A tryptophan on a β-strand is the most distinctive residue of this site on the DUF1801 domain-containing protein. Phenylalanines and an isoleucine add further nonpolar surface, while lysines and arginines supply positive charge.

Target sequence: MKTTLEAYYTKQPEAIRECLLALKAIVLRLDARITHVRKFQIPFFYLGNRKLAFLWVNRKKLLFGFVTDKSVLPQQEGTRKRNHFETIEINPDEDIPQEYIVARLQALITLYDECDGGMCQTAYPL

Starting minibinder, 80 residues: QSIREKFIRLANLAKKYGVPDKDANKILDIFLSEYEEEVKENGKDEKKLFKKFAKEMLFDLFNLEDEEEEVESFIEKLAQ

Modelled complex:
């Protein structure tokens, strides 16, 4: 049996699958450059070569993950840059917090674009 | 050594090299859960699958490339 991106979605119970597909649409509509692949064993989203977001289902728990790619993080003395991860739990029986997700992802996309332009050192969110 | 313990040891190696505890623990939970599901669905060559997951976790996600020899040796021993 193959472990494709499509297989990840189709193996989920209907309510969870419908919620995942809605989340996928929300993310992909933000920017045409966003790509969607199964990476790190879960549905993952990239902007170019930078990690952006992911979806994870564990039994009946659905998580939406935000990734701040290490490439936009400042180098701190005595430490190495690492990707940052934040997750929120999505209840498939409730409304998706779309405004929050969109706002967070738009901020990341802007940060990534500014970094590609060579115009800014990144700053951690407060 | 149980598979959960093996993944905990992978997360601990990441923490040793500066990955924050909360990130290492969250990624541990994801990778362990997905590994167990993959074994159930495909059921074969668990050693190869474990090495694949461990390398994705430590190299691709946690960026431990500077420690490549130690990480590869660690994964190989742990996969035994």
């Amino acid at each position: 049996m193959k472990t494709t991106l499509e297989a990840y979605y189709t193996k989920q119970p209907e309510a969870i699958r419908e919620c995942l597909l809605a989340l996928k649409a929300i993310v992909l509509r933000l920017d045409a450059r966003i790509t969607h692949v199964r990476k790190f064993q879960i549905p993952f989203f990239y902007l170019g070569n930078r990690k952006l977001a992911f979806l994870w289902v564990n039994r009946k728990k659905l998580l939406f993950g935000f990734v701040t790619d290490k490439s936009v993080l400042p180098q701190q003395e005595g430490t190495r840059k690492r990707n940052h991860f934040e997750t929120i739990e999505i209840n498939p029986d409730e409304d998706i917090p779309q405004e929050y997700i969109v706002a967070r992802l738009q901020a990341l996309i802007t940060l990534y674009d500014e970094c590609d332009g060579g115009m800014c050192q990144t700053a951690y969110p407060l | 050594q149980s598979i959960r313990e093996k993944f905990i040891r992978l997360a601990n190696l990441a923490k040793k090299y500066g990955v924050p505890d909360k990130d290492a623990n969250k990624i541990l939970d994801i990778f362990l859960s997905e590994y167990e599901e993959e074994v159930k669905e495909n059921g074969k060559d668990e050693k190869k699958l474990f090495k694949k997951f461990a390398k994705e976790m430590l190299f691709d996600l946690f960026n431990l490339e500077d420690e490549e020899e130690e990480v590869e040796s660690f994964i190989e021993k742990l996969a035994q």

At the outset, binder helix 2 lies against that tryptophan, Trp56, and reaches target Phe40, Ile42, Phe54 and Phe85. Helix 3 meets target Lys39, Phe40, Gln41 and Lys51, and the loop after it extends toward target Lys70 and Arg80. All structures and binding outcomes here come from computation rather than experiment. Each candidate alters the binder and is compared with the running best, initially the starting design.

## Candidate 1: Asn42Tyr

Asn42Tyr replaces a binder loop residue that has no lasting contact with the target. Predicted affinity is essentially unchanged. The tyrosine reaches target Met1 and Lys2 and hydrogen bonds to the Lys2 backbone, but a chain end may be too mobile to reward such contacts.

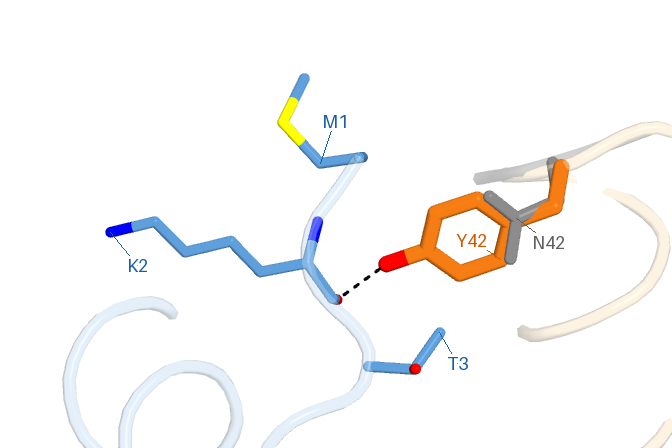
Asn42Tyr beside target Met1, Lys2 and Thr3, with the old side chain gray, the new one orange and target residues blue. Dashes in these pictures mark polar contacts in a single prediction; the discussion ignores those that don't recur across predictions.

## Candidate 2: Glu37Tyr and Phe62Tyr

Glu37Tyr replaces the helix 2 salt bridge partner of target Lys11, and Phe62Tyr adds a hydroxyl to a helix 3 ring that grazes target Arg82 and Phe85. Predicted affinity falls. Tyr37 rests against Lys11 and the Tyr62 backbone hydrogen bonds to Arg82, but binder Ser33 and Glu34 lose their hold on target Trp56. That loss may be the cost, and either change could cause it.

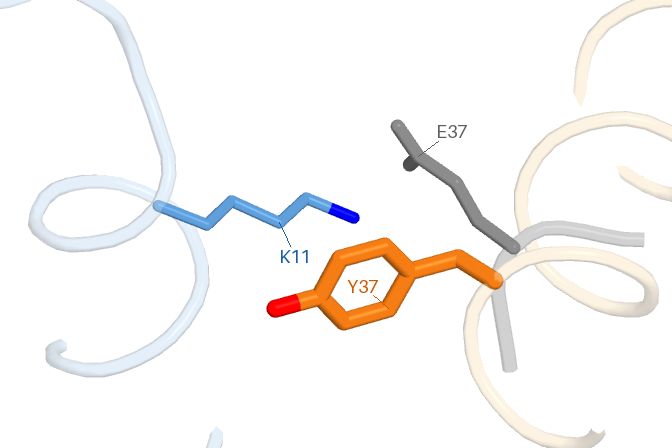
Glu37Tyr with target Lys11.

## Candidate 3: Asp23Phe

In helix 2, Asp23Phe puts an aromatic ring where an aspartate leans on target Phe85. Predicted affinity is lower. The binder can no longer be placed reliably, so the cause is uncertain, though the ring may be too bulky for this spot.

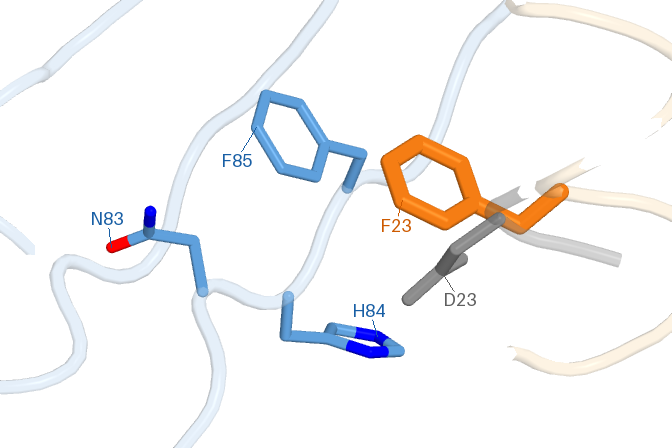
Asp23Phe near target Asn83, His84 and Phe85.

## Candidate 4: Glu67Thr

Glu67Thr removes the charge from a loop residue that forms a salt bridge with target Arg80. Predicted affinity holds about level. Threonine only brushes the arginine, but binder Asp66 takes over the salt bridge, which probably compensates.

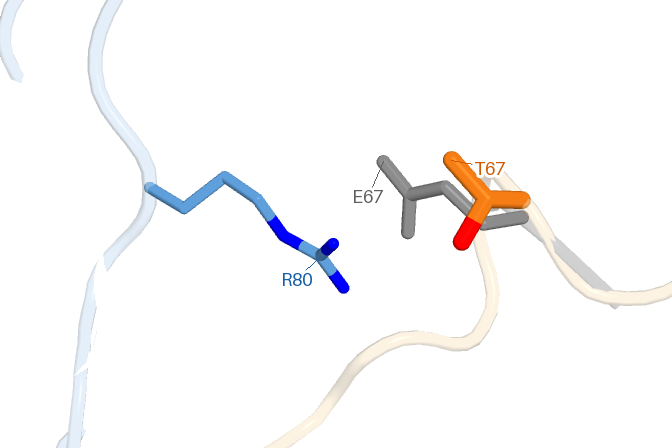
Glu67Thr with target Arg80.

## Candidate 5: Phe31Glu

Phe31Glu exchanges the helix 2 ring lying against target Phe40 for a carboxylate. Predicted affinity falls, and no dependable bound arrangement emerges. A charged group is presumably a poor substitute for an aromatic partner.

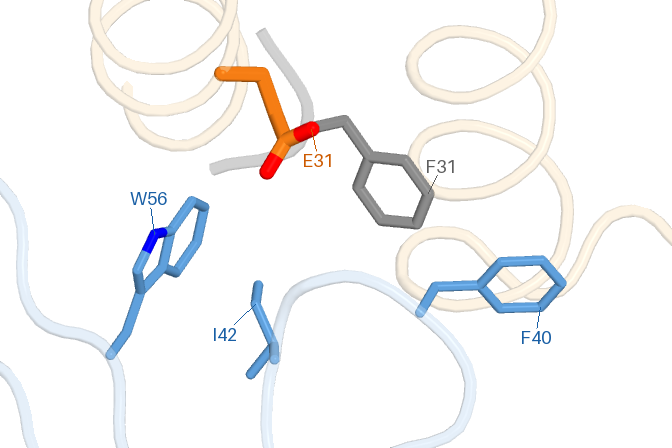
Phe31Glu near target Phe40, Ile42 and Trp56.

## Candidate 6: Tyr17Phe and Glu34Arg

Tyr17Phe alters a helix 1 residue whose backbone hydrogen bonds to target Arg82. Glu34Arg reverses the charge of a helix 2 residue that pairs with target Arg38, touches Gln41 and Ile42, and hydrogen bonds to Trp56. Predicted affinity falls steeply, leaving the binding mode unresolved. Arginine is the likelier cause, since it could repel Arg38 whereas a backbone bond needs no tyrosine hydroxyl, but neither change is tested alone.

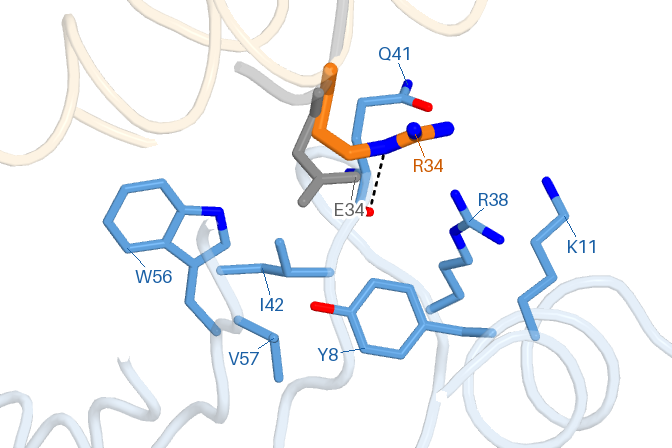
Glu34Arg among target residues including Arg38, Gln41, Ile42 and Trp56.

## Candidate 7: Glu37Lys

Glu37Lys reverses the helix 2 charge that pairs with target Lys11. Predicted affinity rises, and this candidate becomes the running best. Lys37 hydrogen bonds to the backbone of target Val57, while binder Ser33 gains a hydrogen bond to target Asn58 and binder Glu34 settles against Trp56. Lysine can donate to a backbone carbonyl as glutamate cannot, and securing this strand appears to be worth more than the old salt bridge.

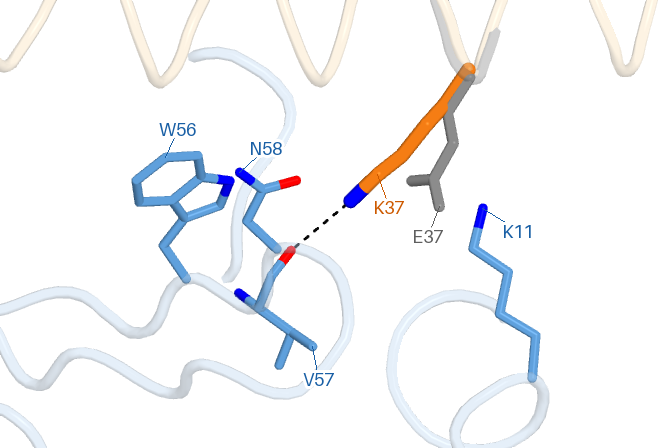
Glu37Lys with target Lys11, Trp56, Val57 and Asn58.

## Candidate 8: Glu34Phe and Phe62Tyr

Glu34Phe replaces the glutamate that lies against target Gln41, Ile42 and Trp56 and hydrogen bonds to the last. Phe62Tyr modifies a ring now touching target Phe85. Predicted affinity is much lower, with no trustworthy placement of the binder. Phenylalanine cannot keep the side-chain hydrogen bond, a plausible cause, although Tyr62 may contribute.

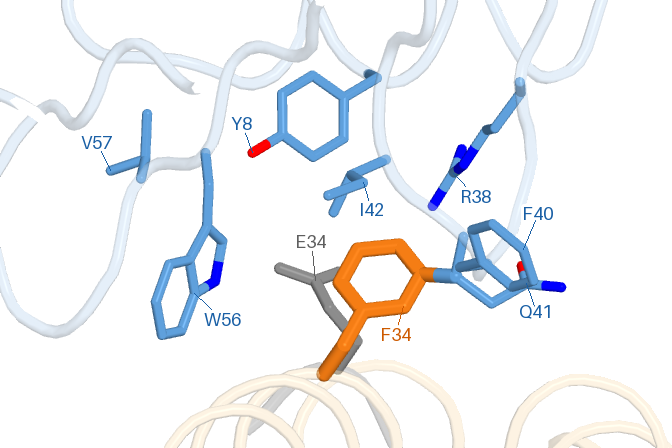
Glu34Phe among target residues including Gln41, Ile42 and Trp56.

## Candidate 9: Ile30Asn and Glu56Asp

Ile30Asn puts an amide at the helix 2 position nestled against target Ile42, Phe54 and Trp56. Glu56Asp shortens a helix 3 residue touching target Phe40. Together they bring a large fall in predicted affinity, and the new contacts cannot be assigned. Burying a polar group among nonpolar residues is probably costly, though the aspartate's share is unknown.

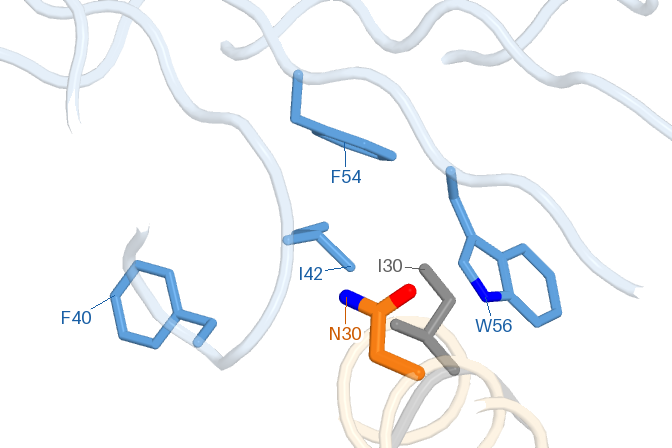
Ile30Asn laid onto the earlier design's pose, with target Phe40, Ile42, Phe54 and Trp56.

## Candidate 10: Glu56Gly and Asn63Asp

Glu56Gly removes the side chain beside target Phe40. Asn63Asp adds charge to a loop residue that hydrogen bonds to target Lys70 and the Lys81 backbone. Predicted affinity falls. The binder shifts, and Asp63 forms salt bridges with target Lys39 and Lys51, while binder Asp60 loses its bridge to Lys39. Gly56 only skims target Gln41 and Ile42. Lost packing and glycine's tendency to loosen helices may outweigh the new charge pairs.

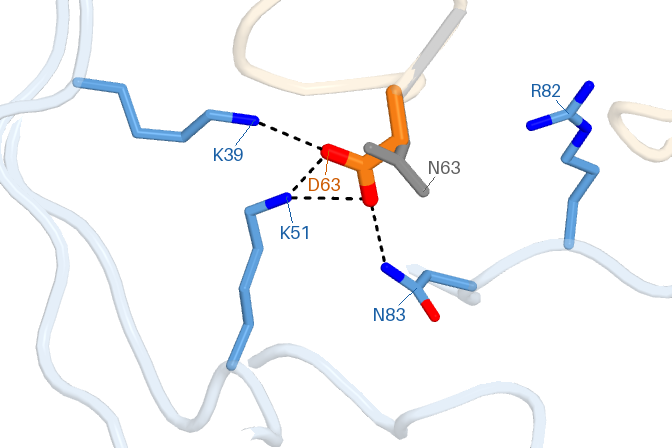
Asn63Asp with target Lys39, Lys51, Arg82 and Asn83, the old binder laid onto the new pose.

## Candidate 11: Leu61Met and Asn63Asp

Leu61Met lengthens a helix 3 residue that sits among target Phe40, Lys51 and Phe85. Asn63Asp again replaces the loop partner of target Lys70. Predicted affinity is higher, and both changes join Lys37 in the running best. Met61 keeps those neighbours and also reaches target Phe44, while Asp63 hydrogen bonds to target Asn83 and, through its backbone, Arg82. Flexible methionine may fill the aromatic pocket better, and aspartate may suit the basic surroundings, but the credit cannot be divided.

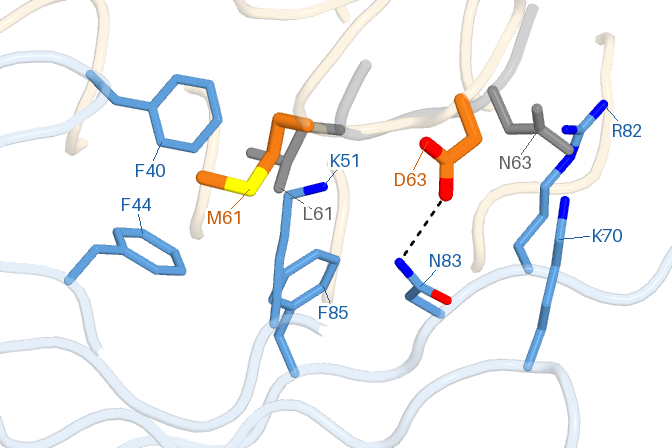
Leu61Met and Asn63Asp with target Phe40, Phe44, Lys51, Lys70, Arg82, Asn83 and Phe85.

## Candidate 12: Ile30Phe and Glu56Phe

Ile30Phe enlarges the residue against target Phe54 and Trp56, and Glu56Phe makes a neighbour of target Phe40 aromatic. Predicted affinity falls sharply. The binder moves, with Phe30 meeting target Trp56 and Leu63, and Phe56 meeting target Gln41, Ile42 and Trp56. Binder Tyr17 and Asp23 let go of target Arg82 and Phe85, respectively, suggesting that the added bulk fits only at the expense of contacts elsewhere.

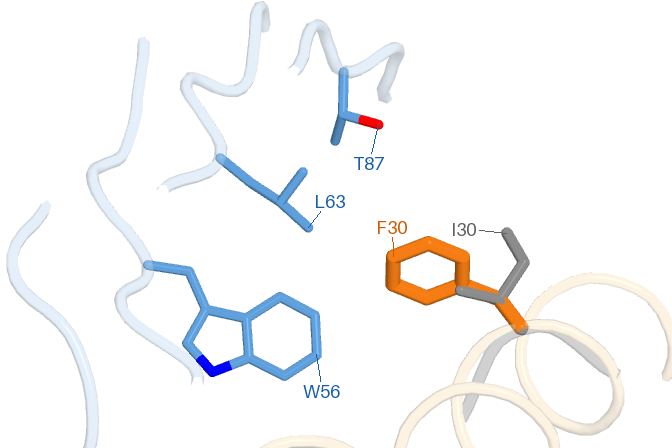
Ile30Phe with target Trp56, Leu63 and Thr87, the old binder laid onto the new pose.

## Candidate 13: Phe53Thr and Leu64Arg

Phe53Thr removes a helix 3 ring touching target Gln41, and Leu64Arg charges a loop residue that just reaches target Arg82. The pair has far lower predicted affinity. Thr53 makes no persistent contact, Arg64 grazes target Arg80, and binder Asp63 and Glu67 lose their bonds to Arg82. Either the missing ring or a positive charge among arginines could be responsible.

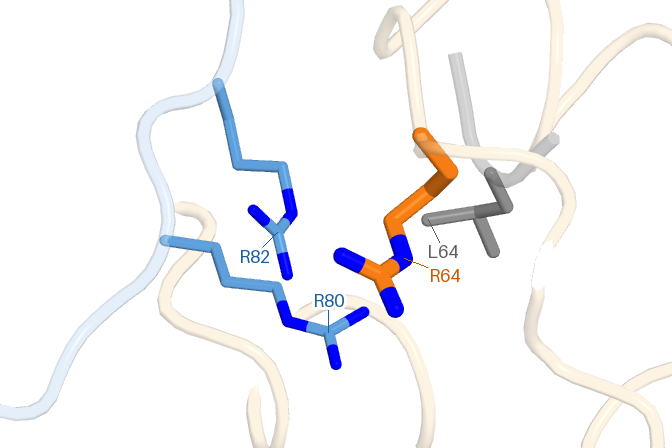
Leu64Arg with target Arg80 and Arg82.

## Candidate 14: Glu34Tyr

Glu34Tyr, made alone, replaces the glutamate that touches target Gln41 and Ile42 and hydrogen bonds to Trp56. Predicted affinity falls a long way. Tyr34 lies against target Trp56 and Asn58 in a displaced binder, whose Ile27, Ile30 and Phe31 part from target Phe85, Phe54 and Phe40, respectively. Taken with the arginine and phenylalanine variants, this suggests that glutamate holds helix 2 in register.

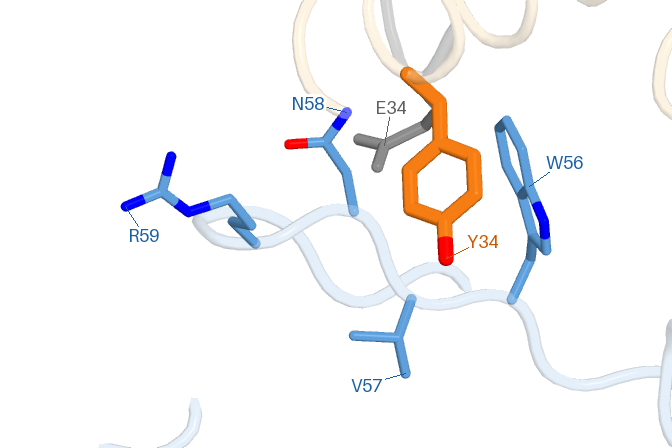
Glu34Tyr with target Trp56, Val57, Asn58 and Arg59, the old binder laid onto the new pose.

## Candidate 15: Ile30Trp

Ile30Trp places the largest side chain where isoleucine meets target Phe54 and Trp56. Predicted affinity is much lower. The indole keeps both neighbours and adds target Phe40, Ile42 and Phe44, but binder Asp23 and Lys26 lose touch with target Phe85 and Thr87. It may act as a wedge, gaining local contact while lifting the early part of the helix.

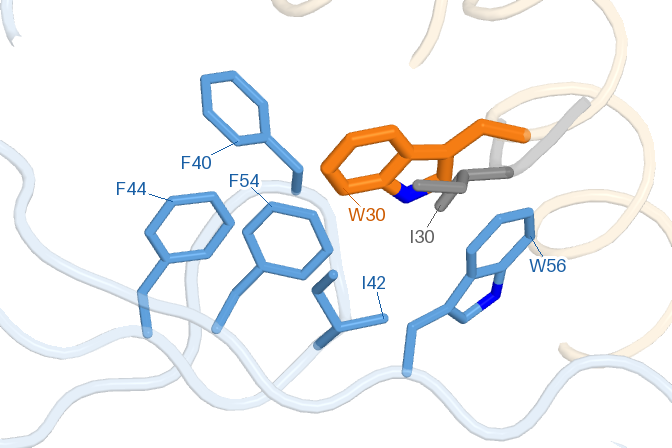
Ile30Trp among target Phe40, Ile42, Phe44, Phe54 and Trp56.

## Candidate 16: Ile30Ser and Met61Glu

Ile30Ser shrinks the partner of target Phe54 and Trp56, while Met61Glu puts an acid among target Phe40, Phe44, Lys51 and Phe85. Predicted affinity falls heavily, and the complex has no well-defined geometry. Both changes offer polar groups to aromatic surface, a penalty that nearby Lys51 seems unable to offset.

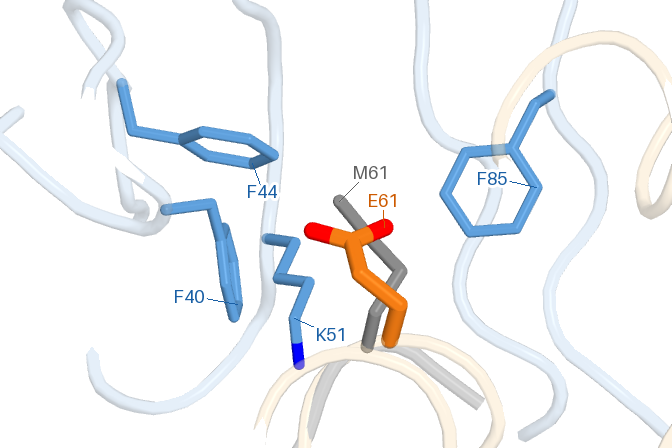
Met61Glu laid onto the earlier design's pose, with target Phe40, Phe44, Lys51 and Phe85.

## Candidate 17: Phe31Leu

Phe31Leu keeps the partner of target Phe40 nonpolar but removes its ring. Predicted affinity is far lower. Leu31 still touches Phe40, and binder Ile30 regains target Ile42, so the contacts do not explain the result. Since glutamate also fares poorly here, the ring's shape may matter.

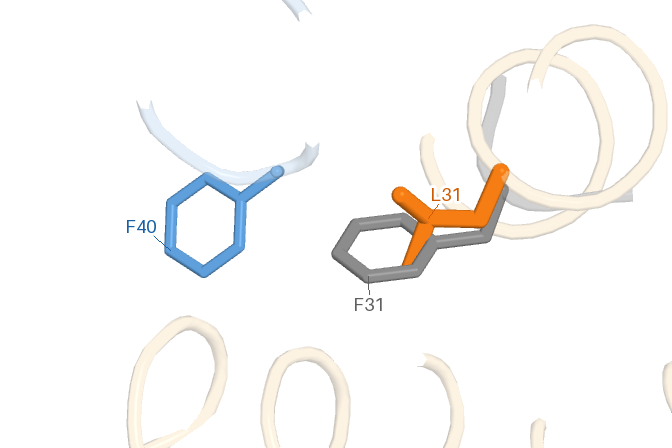
Phe31Leu with target Phe40.

## Candidate 18: Asp29Asn

Asp29Asn neutralizes a helix 2 residue in glancing contact with target Trp56. Predicted affinity rises, and the change enters the running best. Asn29 touches the tryptophan just as lightly, so no new contact accounts for the gain. A neutral amide may simply be easier to accommodate beside the indole.

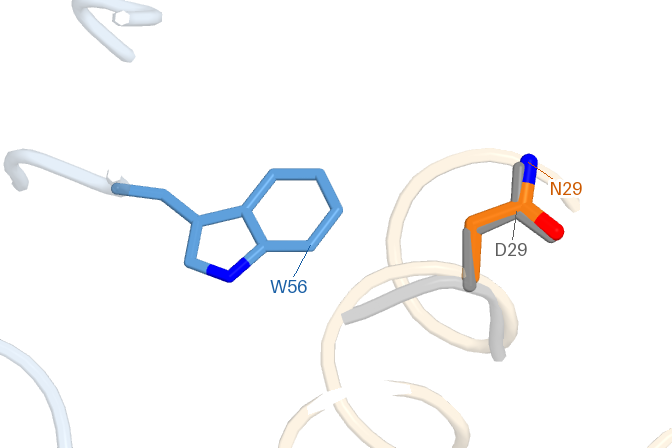
Asp29Asn with target Trp56.

## Candidate 19: Phe62Asp

Phe62Asp substitutes a short acid for the helix 3 ring resting on target Phe85. Predicted affinity falls steeply, and the binder's position becomes uncertain. The ring probably helps cover Phe85 and may also support the binder's own core.

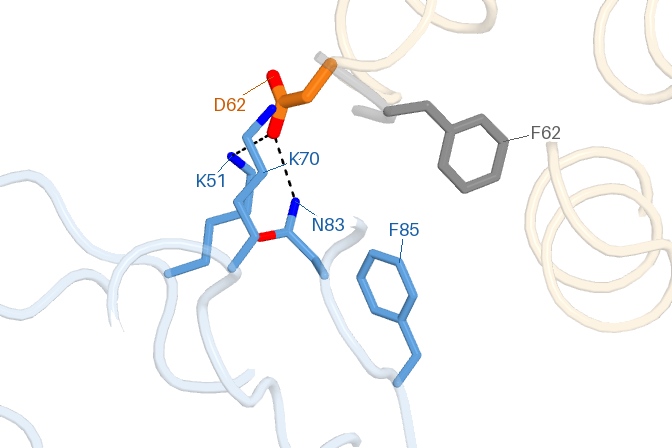
Phe62Asp near target Lys51, Lys70, Asn83 and Phe85.

## What the target wants from a binder

The best design overall is candidate 18, which carries Asp29Asn, Glu37Lys, Leu61Met and Asn63Asp. Its predicted affinity is much higher than that of the starting design, and its interface is modelled with confidence.

Final sequence: QSIREKFIRLANLAKKYGVPDKDANKILNIFLSEYEKEVKENGKDEKKLFKKFAKEMLFDMFDLEDEEEEVESFIEKLAQ

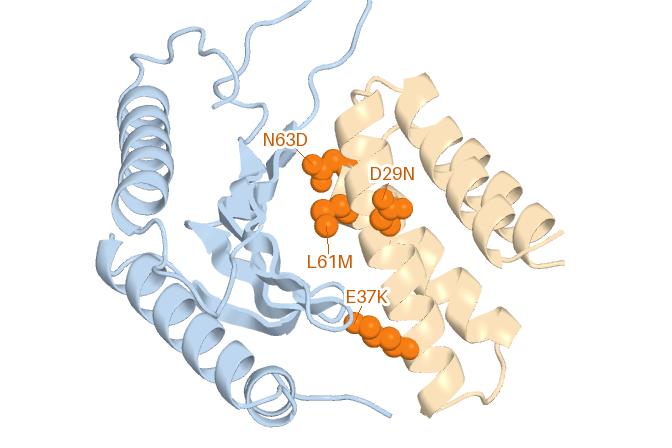
The final complex, with the target pale blue, the binder pale orange and side chains that differ from the start as orange spheres.

The predictions favor a closely fitted nonpolar centre. Binder position 30 suits a medium-sized isoleucine against target Phe54 and Trp56, and positions 31 and 62 suit phenylalanines against target Phe40 and Phe85. Methionine at 61, favored together with aspartate at 63, reaches target Phe44.

Around that centre, they favor specific polar partners. Along the target's Trp56 strand, these are glutamate at binder position 34 to hydrogen bond to the tryptophan, lysine at 37 for the Val57 backbone, and a neutral amide at 29. On the basic side, binder Asp60, Asp63, Asp66 and Glu67 complement target Lys39, Lys51, Lys70, Arg80 and Arg82, although Glu67 is replaceable in the starting design.

The predictions disfavor aromatic bulk at binder positions 23, 30 and 34, and loss of the rings at 31 and 62. Paired changes also caution, less directly, against polar residues at 30 and 61, glycine at 56, threonine at 53, and arginine at 34 or 64. Added contact tends to lower predicted affinity when it pulls the binder away from partners it already has.